# Fitting a nanobody to a DUF86 protein

A histidine sits between prolines in a short loop of our target, a DUF86 domain-containing protein from Bacillaceae. Beside it lies a helical surface of mostly nonpolar side chains bordered by charges, and together they form the site for a nanobody. Every structure and every verdict on binding here comes from computation, not experiment.

Target sequence: MRQFHFIDKIINAADSIETYIQGLSIEEFKKSRLIIDAVIWNLELIGETAKNIPIKEKEDNPHIPWEKIIGFRYTLINEYDNLDLSEIWEIATVDTITLRAKCAEIKSK

Starting nanobody: QVQLQESGGGLVQPGGSLRLSCAASGSISRIAEMGWYRQPPGKQREWVATINIRGSTRYADSVKGRFAISRDNAKNTVYLQMNDLKPEDTAVYYCNAVVRREVSWGQGTQVTVSS

Structure prediction before any mutation:
Amino acid sequence: MRQFHFIDKIINAADSIETYIQGLSIEEFKKSRLIIDAVIWNLELIGETAKNIPIKEKEDNPHIPWEKIIGFRYTLINEYDNLDLSEIWEIATVDTITLRAKCAEIKSK
Amino acid sequence: QVQLQESGGGLVQPGGSLRLSCAASGSISRIAEMGWYRQPPGKQREWVATINIRGSTRYADSVKGRFAISRDNAKNTVYLQMNDLKPEDTAVYYCNAVVRREVSWGQGTQVTVSS
């Protein structure tokens, strides 16, 4: 198994989110339950995967906000019916892209 | 391609202040995050601070309360206000920027804190 198993999972989930929302406006996103659910599923997968990353690897990469990423997963699970879709959109379009870039940089070392 | 240029480094006495700037050029895409890193003499590059496009900031523990990161989205510029500087803050300071799926790095600016 490659040493980047968890990092690859995060990258793949981030890439899925990008594929699902590509070309959409925020208004179009908010109207598609199918796309919303797919995005949220991948955000939950990112948080779960981050939770399982060994503590040493997280300590070696303090520029990644691991606790925030893991904590957001619990928000998604506990408040699914009351999620702020504008916040989800910002996370999908800004935070996931940032995380994907940082994860790719880890692999290039 | 985003090109980054740091400025504002120099020699300062302990307890002094400096303000670093890093201007991004060549990109028409949103810059999702900008950050500052430093490489002390003989050590590996270490994270200092980041700020995202929404203005949310994070800092390394060693600089909390002394350093403040800010950005001007209209100028695609990030700043690092460094106060109460200590000899251990001596390093080459690098900025970076996340655009789309890529991280770009500047060339660095030297900060030296010495009596």

Numbering runs sequentially along each chain and follows no antibody scheme. Target residues are always marked as such, and all others belong to the nanobody. Each variant is made from, and compared with, the best design so far, which we call the template.

## Contacts across the CDRs

Would R58A, V98A and R101I together count as affinity-maturing changes? No, they erode predicted affinity severely. In the template, R58 of CDR2 hydrogen-bonds to the backbone of target P62 and H63. In CDR3, V98 rests on target T98, and R101 forms salt bridges with target D15 and E18. The variant gives up all these side chains and cannot be placed reliably, so we cannot tell which loss matters most.

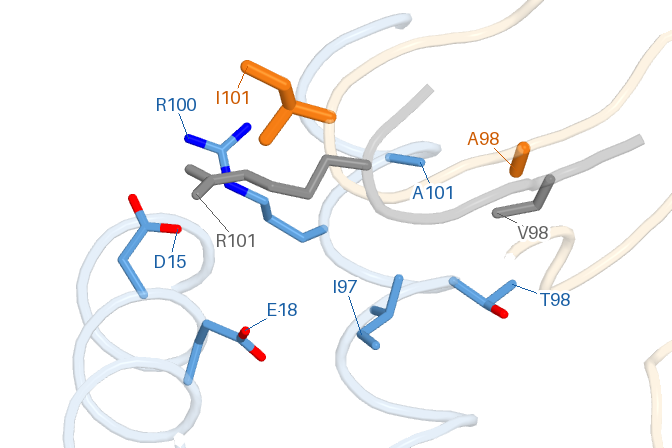
R101I and V98A are shown near target D15, E18, T98 and R100, with old side chains gray, new ones orange and target residues blue. Throughout, dashed lines are the polar contacts of just the one model drawn; the discussion ignores those that don't recur across predictions.

Briefly, what do A32G, E33I and S56N do to binding? They are predicted to impair it badly. A32 in CDR1 and S56 in CDR2 only graze the target, whereas E33 in CDR1 pairs with target K102. Isoleucine cannot supply that charge, which makes it a natural suspect, but the variant has no dependable bound structure to check.

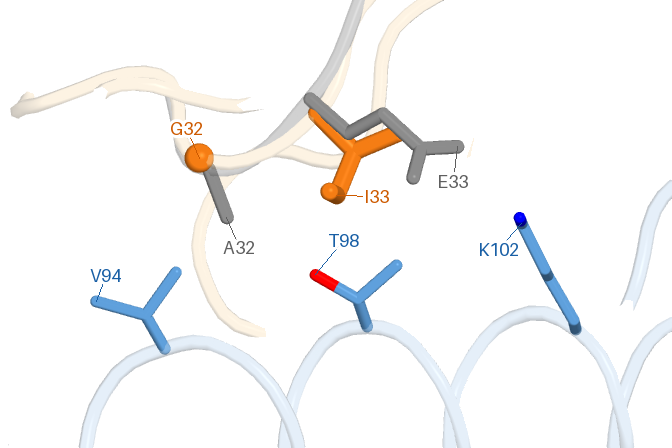
E33I and A32G are laid onto the template's pose beside target V94, T98 and K102.

How would you rate R54K, R100F and V103P for affinity: positive, negative or null? Strongly negative, the prediction says. In the template, R54 of CDR2 bridges to target E90 and D95, while in CDR3 R100 brushes target I97 and V103 lies against target A101 and E105. No clear binding mode survives. Proline may distort the CDR3 backbone, although it is not tested alone.

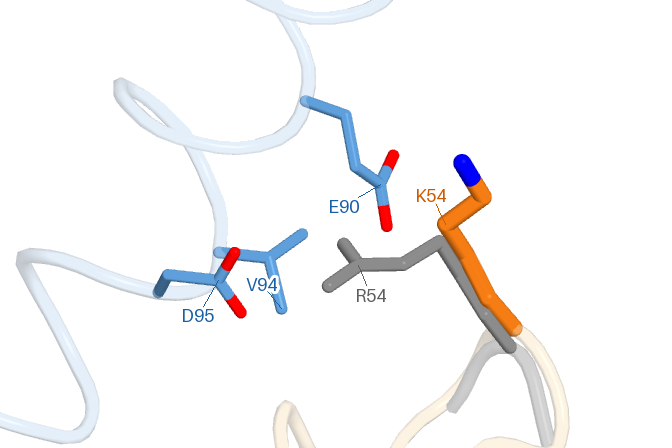
R54K is shown with target E90, V94 and D95.

Would E33S, V98Q and V103N mature affinity? No, modelled affinity falls steeply. Serine removes the charge facing target K102, and polar amides replace the valines against target T98, A101 and E105. Burying amides without hydrogen-bond partners is generally costly, which may be part of why this variant finds no settled position.

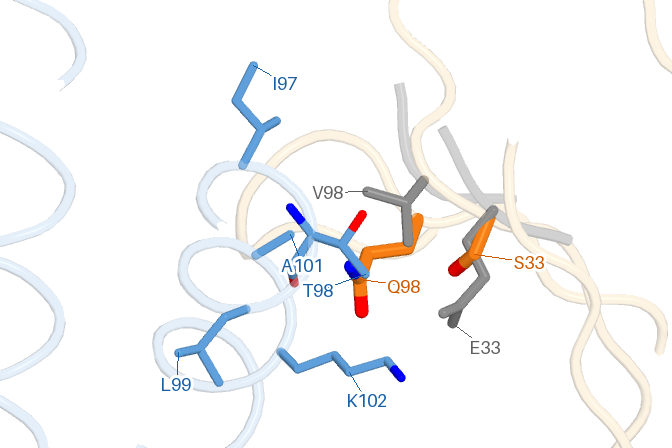
V98Q and E33S are overlaid on the template's pose near target T98, A101 and K102.

## CDR3 on the helices, CDR2 by the loop

What does V98L alone do to binding? It impairs it, by prediction. Leucine keeps the contact with target T98 and reaches target K102. However, V103 leaves target A101, and framework W105 loses its hydrogen bond and packing with target E105. Leucine's shape seems to unseat its neighbours, so a local gain can cost more elsewhere.

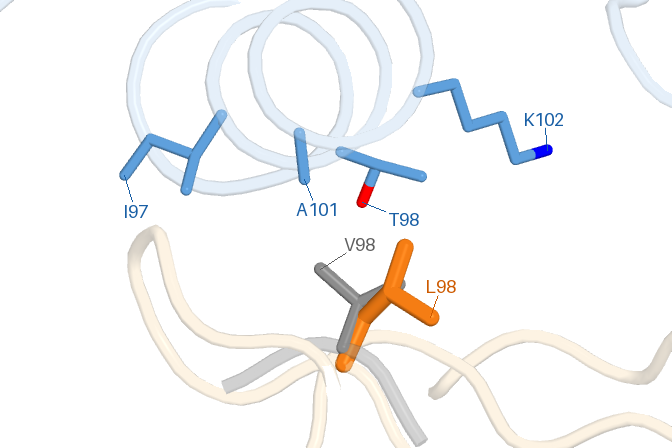
V98L is shown among target I97, T98, A101 and K102.

Is R58A with R100I positive, negative or null for affinity? Most likely negative, and by a wide computed margin. Alanine cannot reach the backbone of target P62 and H63 or cover target P65 as arginine does, and the complex becomes uncertain. Since R100 hardly meets the target, the loss of R58 is the likelier cause.

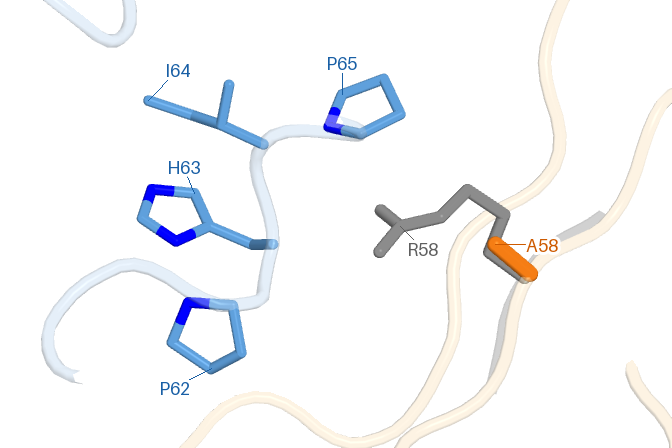
R58A is shown beside target P62, H63, I64 and P65.

Would G55L with R100K be considered affinity-maturing? No, predicted affinity stays flat. Position 55 in CDR2 makes no lasting contact either way, and lysine gives up only a glancing touch on target I97. R54 also comes near the like charge of target K68, without evident cost. We keep the starting template.

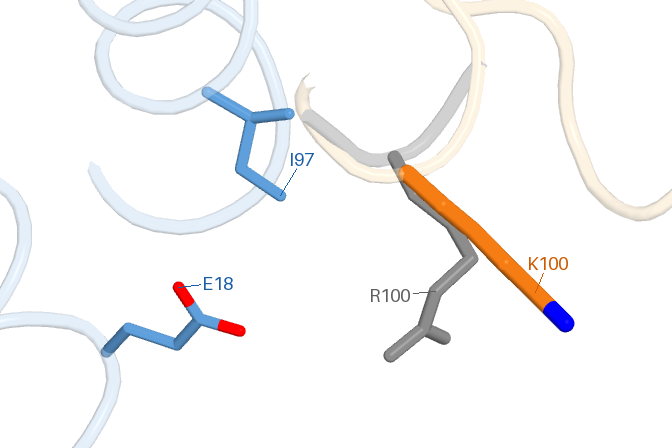
R100K is shown with target E18 and I97.

In short, what happens to binding with S56Y, V98T and V103W? It is expected to suffer greatly. S56 only skims target K68, but the valines sit directly on the helical surface. Threonine adds a hydroxyl by target T98, and tryptophan may be too bulky beside target A101 and E105. With no trustworthy placement for the variant, both explanations remain guesses.

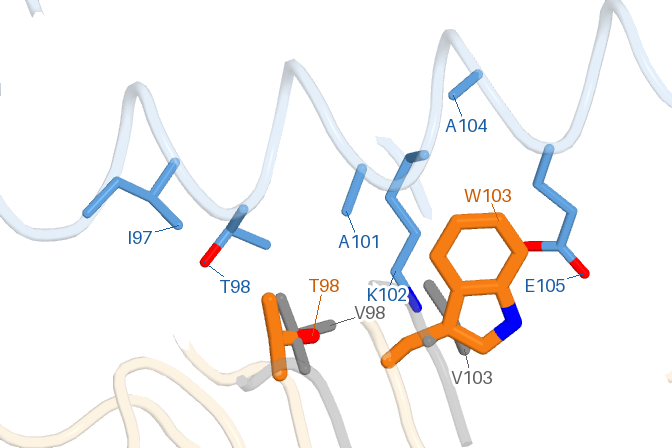
V103W and V98T are shown near target T98, A101, K102 and E105.

How would you rate R101D for affinity? Negative, most likely, with a large predicted loss. The arginine pairs with target D15 and E18, despite lying against the positive target R100. Aspartate would face those acids with their own charge, and no convincing complex forms. This change comes alone, so it is good evidence that the position needs a positive side chain.

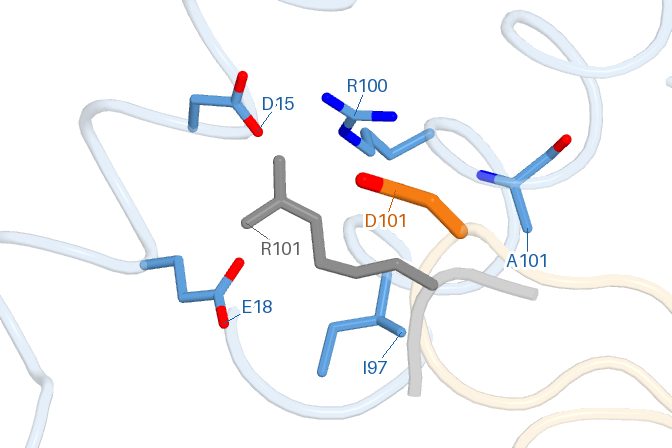
R101D is laid onto the template's pose by target D15, E18 and R100.

## Around target V94 and A101

Briefly, R54K and binding? No real effect is predicted. Lysine keeps the salt bridge to target E90 and drops the one to target D95, which therefore looks dispensable. The template stays, and suspicion for the earlier R54K combination shifts toward V103P or R100F.

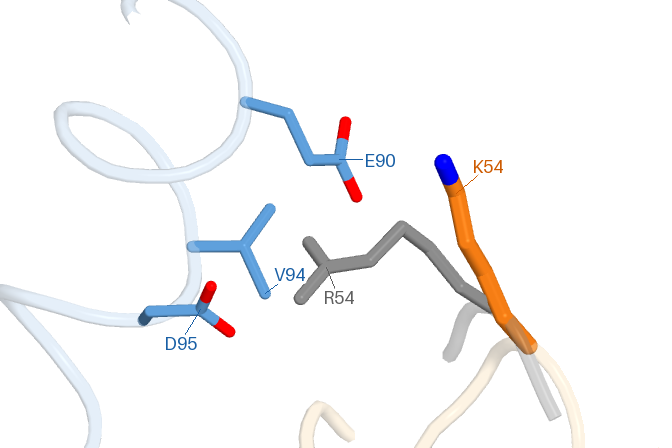
R54K is shown facing target E90, V94 and D95.

Would R54Y with V98I be an affinity-maturing pair? Yes, it matures predicted affinity. Tyrosine trades the salt bridges for packing against target E90 and V94. Isoleucine extends from target T98 to target A101 and K102, although W105 stops packing against target E105. Unlike leucine, isoleucine branches where valine does, which may suit this spot. Neither change can claim the credit alone, and both enter the template.

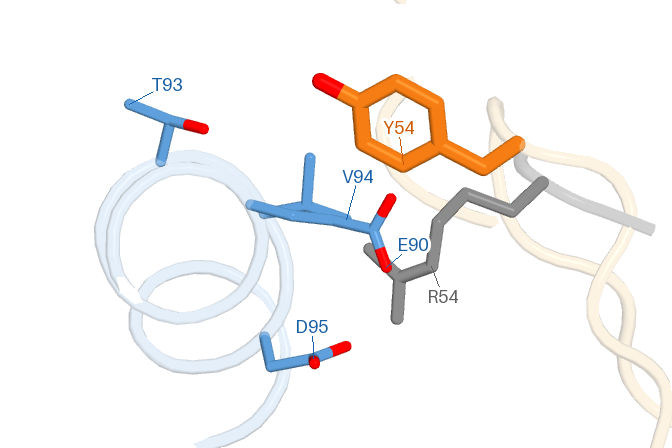
R54Y is shown with target E90, T93, V94 and D95.

Is V103I positive, negative or null for affinity? Positive, as modelled. In this template the valine touches only target E105, and isoleucine reaches target A101 as well. That extra nonpolar contact apparently outweighs the loss of the hydrogen bond from W105 to target E105. V103I is carried forward.

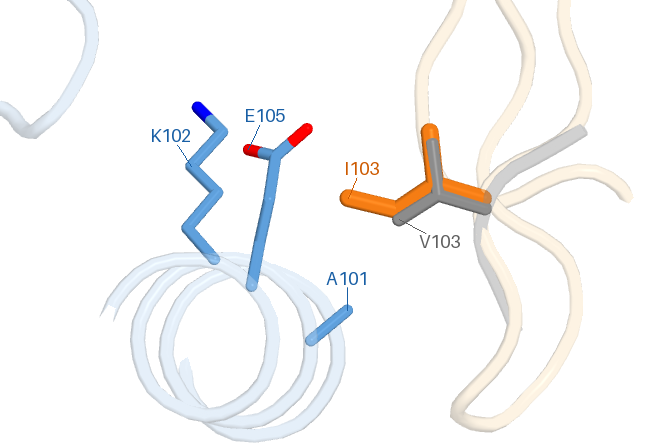
V103I is shown against target A101, K102 and E105.

Would I53L, R100S and R101K mature affinity? No, computed affinity holds about level. Leucine in CDR2 covers target V94 as isoleucine does, and serine loses just a faint contact with target I97. Lysine preserves the salt bridges to target D15 and E18, suggesting that charge is what counts at 101. N52 gains a hydrogen bond to target D95, but the template is unchanged.

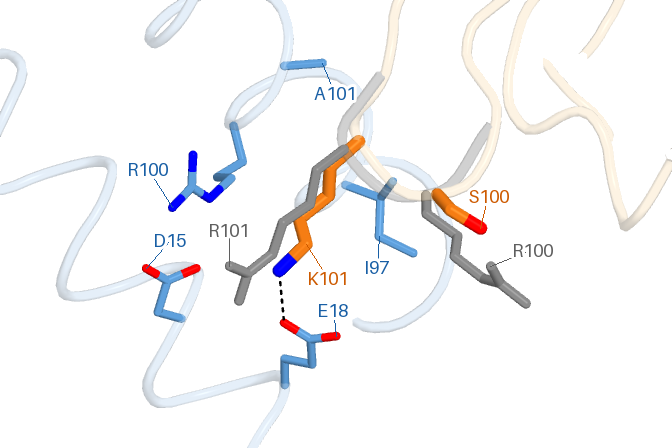
R101K and R100S are shown near target D15, E18, I97 and R100.

What do A32L, N52H and R100G do to binding? They are predicted to improve it. Where alanine scarcely reaches, leucine lies across target V94, I97 and T98. Histidine in CDR2 turns a marginal contact into packing against target V94 and a hydrogen bond to target D95, while glycine remains peripheral. E33, Y54 and I98 lose their packing with target T98, V94 and A101 respectively, but the new contacts seem to compensate. All three changes join the template as a group.

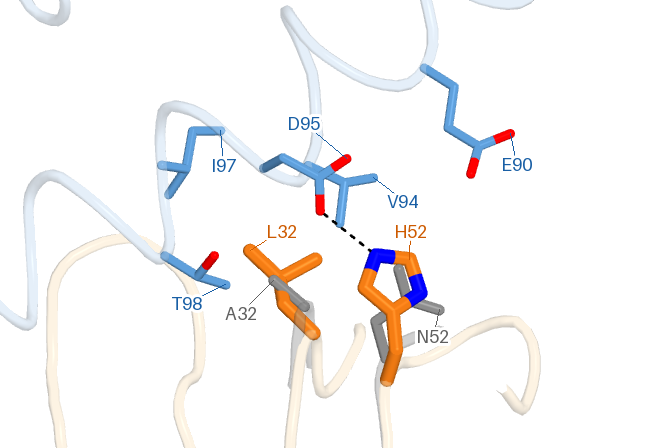
A32L and N52H are shown with target V94, D95, I97 and T98.

## The rim and the central patch

How would you rate Y54E for affinity? Null, most likely, by computation. Glutamate still lies against target E90, despite the like charge. Perhaps solvent screens the repulsion, though the contacts do not settle this. The template keeps tyrosine.

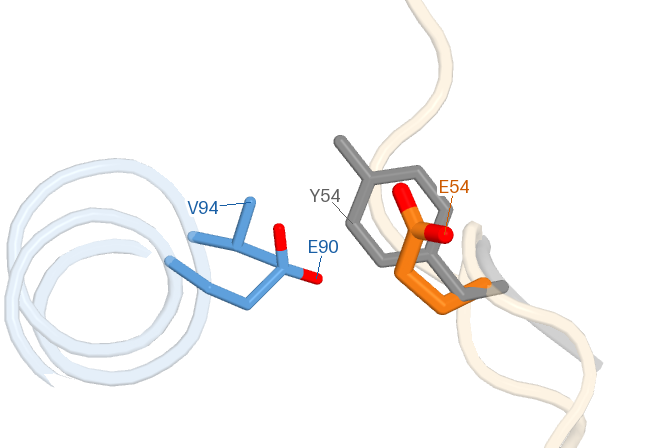
Y54E is shown next to target E90 and V94.

Would R30S, Y54W and R58F count as affinity-maturing? No, they erode predicted affinity sharply. Serine in CDR1 gives up only a slight touch on target V94, and tryptophan covers target E90 and V94. Phenylalanine cannot hydrogen-bond to the loop backbone and moves from target P65 to target K68, while framework Y37 loses target H63. Release of the loop is the plausible cause, in line with the R58A variants.

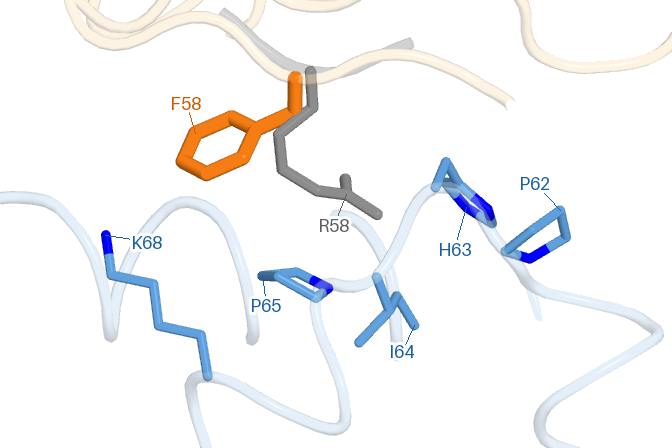
R58F is shown beside target P62, H63, P65 and K68.

Briefly, I98V and binding? Little or no effect is expected. Valine loses target K102 and L32 slips off target T98, but I103 and E33 respectively pick up those packing contacts. Either valine or isoleucine appears to serve in this setting, and the template retains isoleucine.

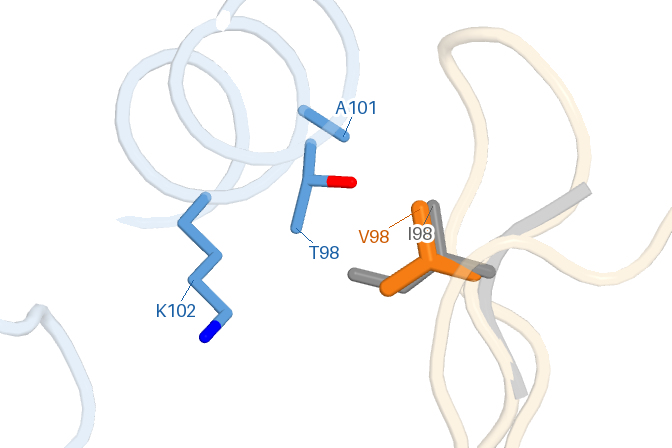
I98V is shown with target T98, A101 and K102.

Is L32E positive, negative or null for affinity? Negative, according to the prediction. Glutamate holds on to target V94 but loses target I97 and T98, probably because a charge suits this largely nonpolar patch poorly. R30 gains a hydrogen bond to the backbone of target T93, and I98 regains target A101, but these do not make up the difference. Leucine stays.

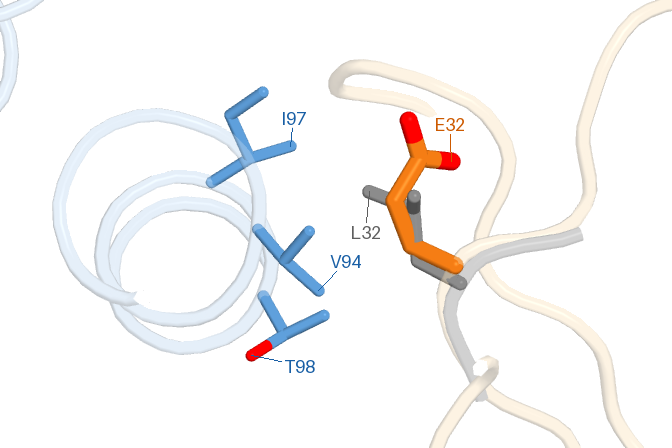
L32E is shown against target V94, I97 and T98.

## The whole interface

The best design carries A32L, N52H, R54Y, V98I, R100G and V103I. It is predicted to bind far better than the starting nanobody, and its interface is modelled with confidence.

Final nanobody: QVQLQESGGGLVQPGGSLRLSCAASGSISRILEMGWYRQPPGKQREWVATIHIYGSTRYADSVKGRFAISRDNAKNTVYLQMNDLKPEDTAVYYCNAIVGREISWGQGTQVTVSS

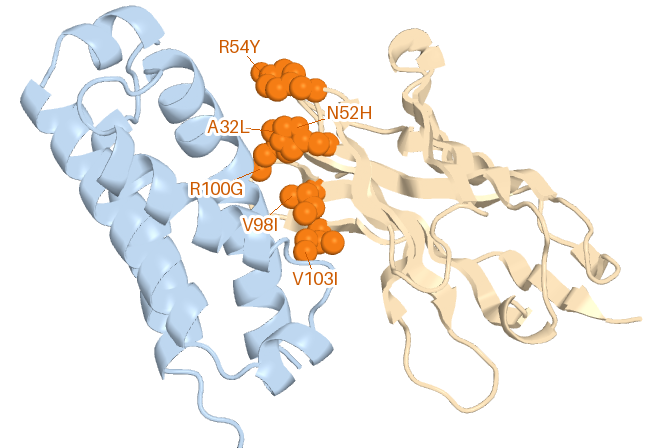
The final complex has the target in pale blue, the nanobody in pale orange and the side chains that differ from the start as orange spheres.

So what does this target want? At the centre, the predictions favor medium-sized aliphatic side chains: leucine at 32 over target V94, I97 and T98, isoleucine or leucine at 53, valine or isoleucine at 98, and isoleucine at 103 against target A101 and E105. Histidine at 52 fits alongside them, although its own contribution is not isolated.

Around that centre, they favor a positive side chain at 101 for target D15 and E18. They also favor keeping E33 opposite target K102 and R58 on the histidine loop, where framework Y37 and W47 add packing, though the evidence for 33 and 58 comes only from combined changes. Positions 54 and 100 accept varied chemistry.

The predictions argue against an acid at 32 or 101 and against leucine at 98. Less directly, they warn against polar side chains at 98 or 103, proline or tryptophan at 103, and giving up the hydrogen bonds to the target's loop.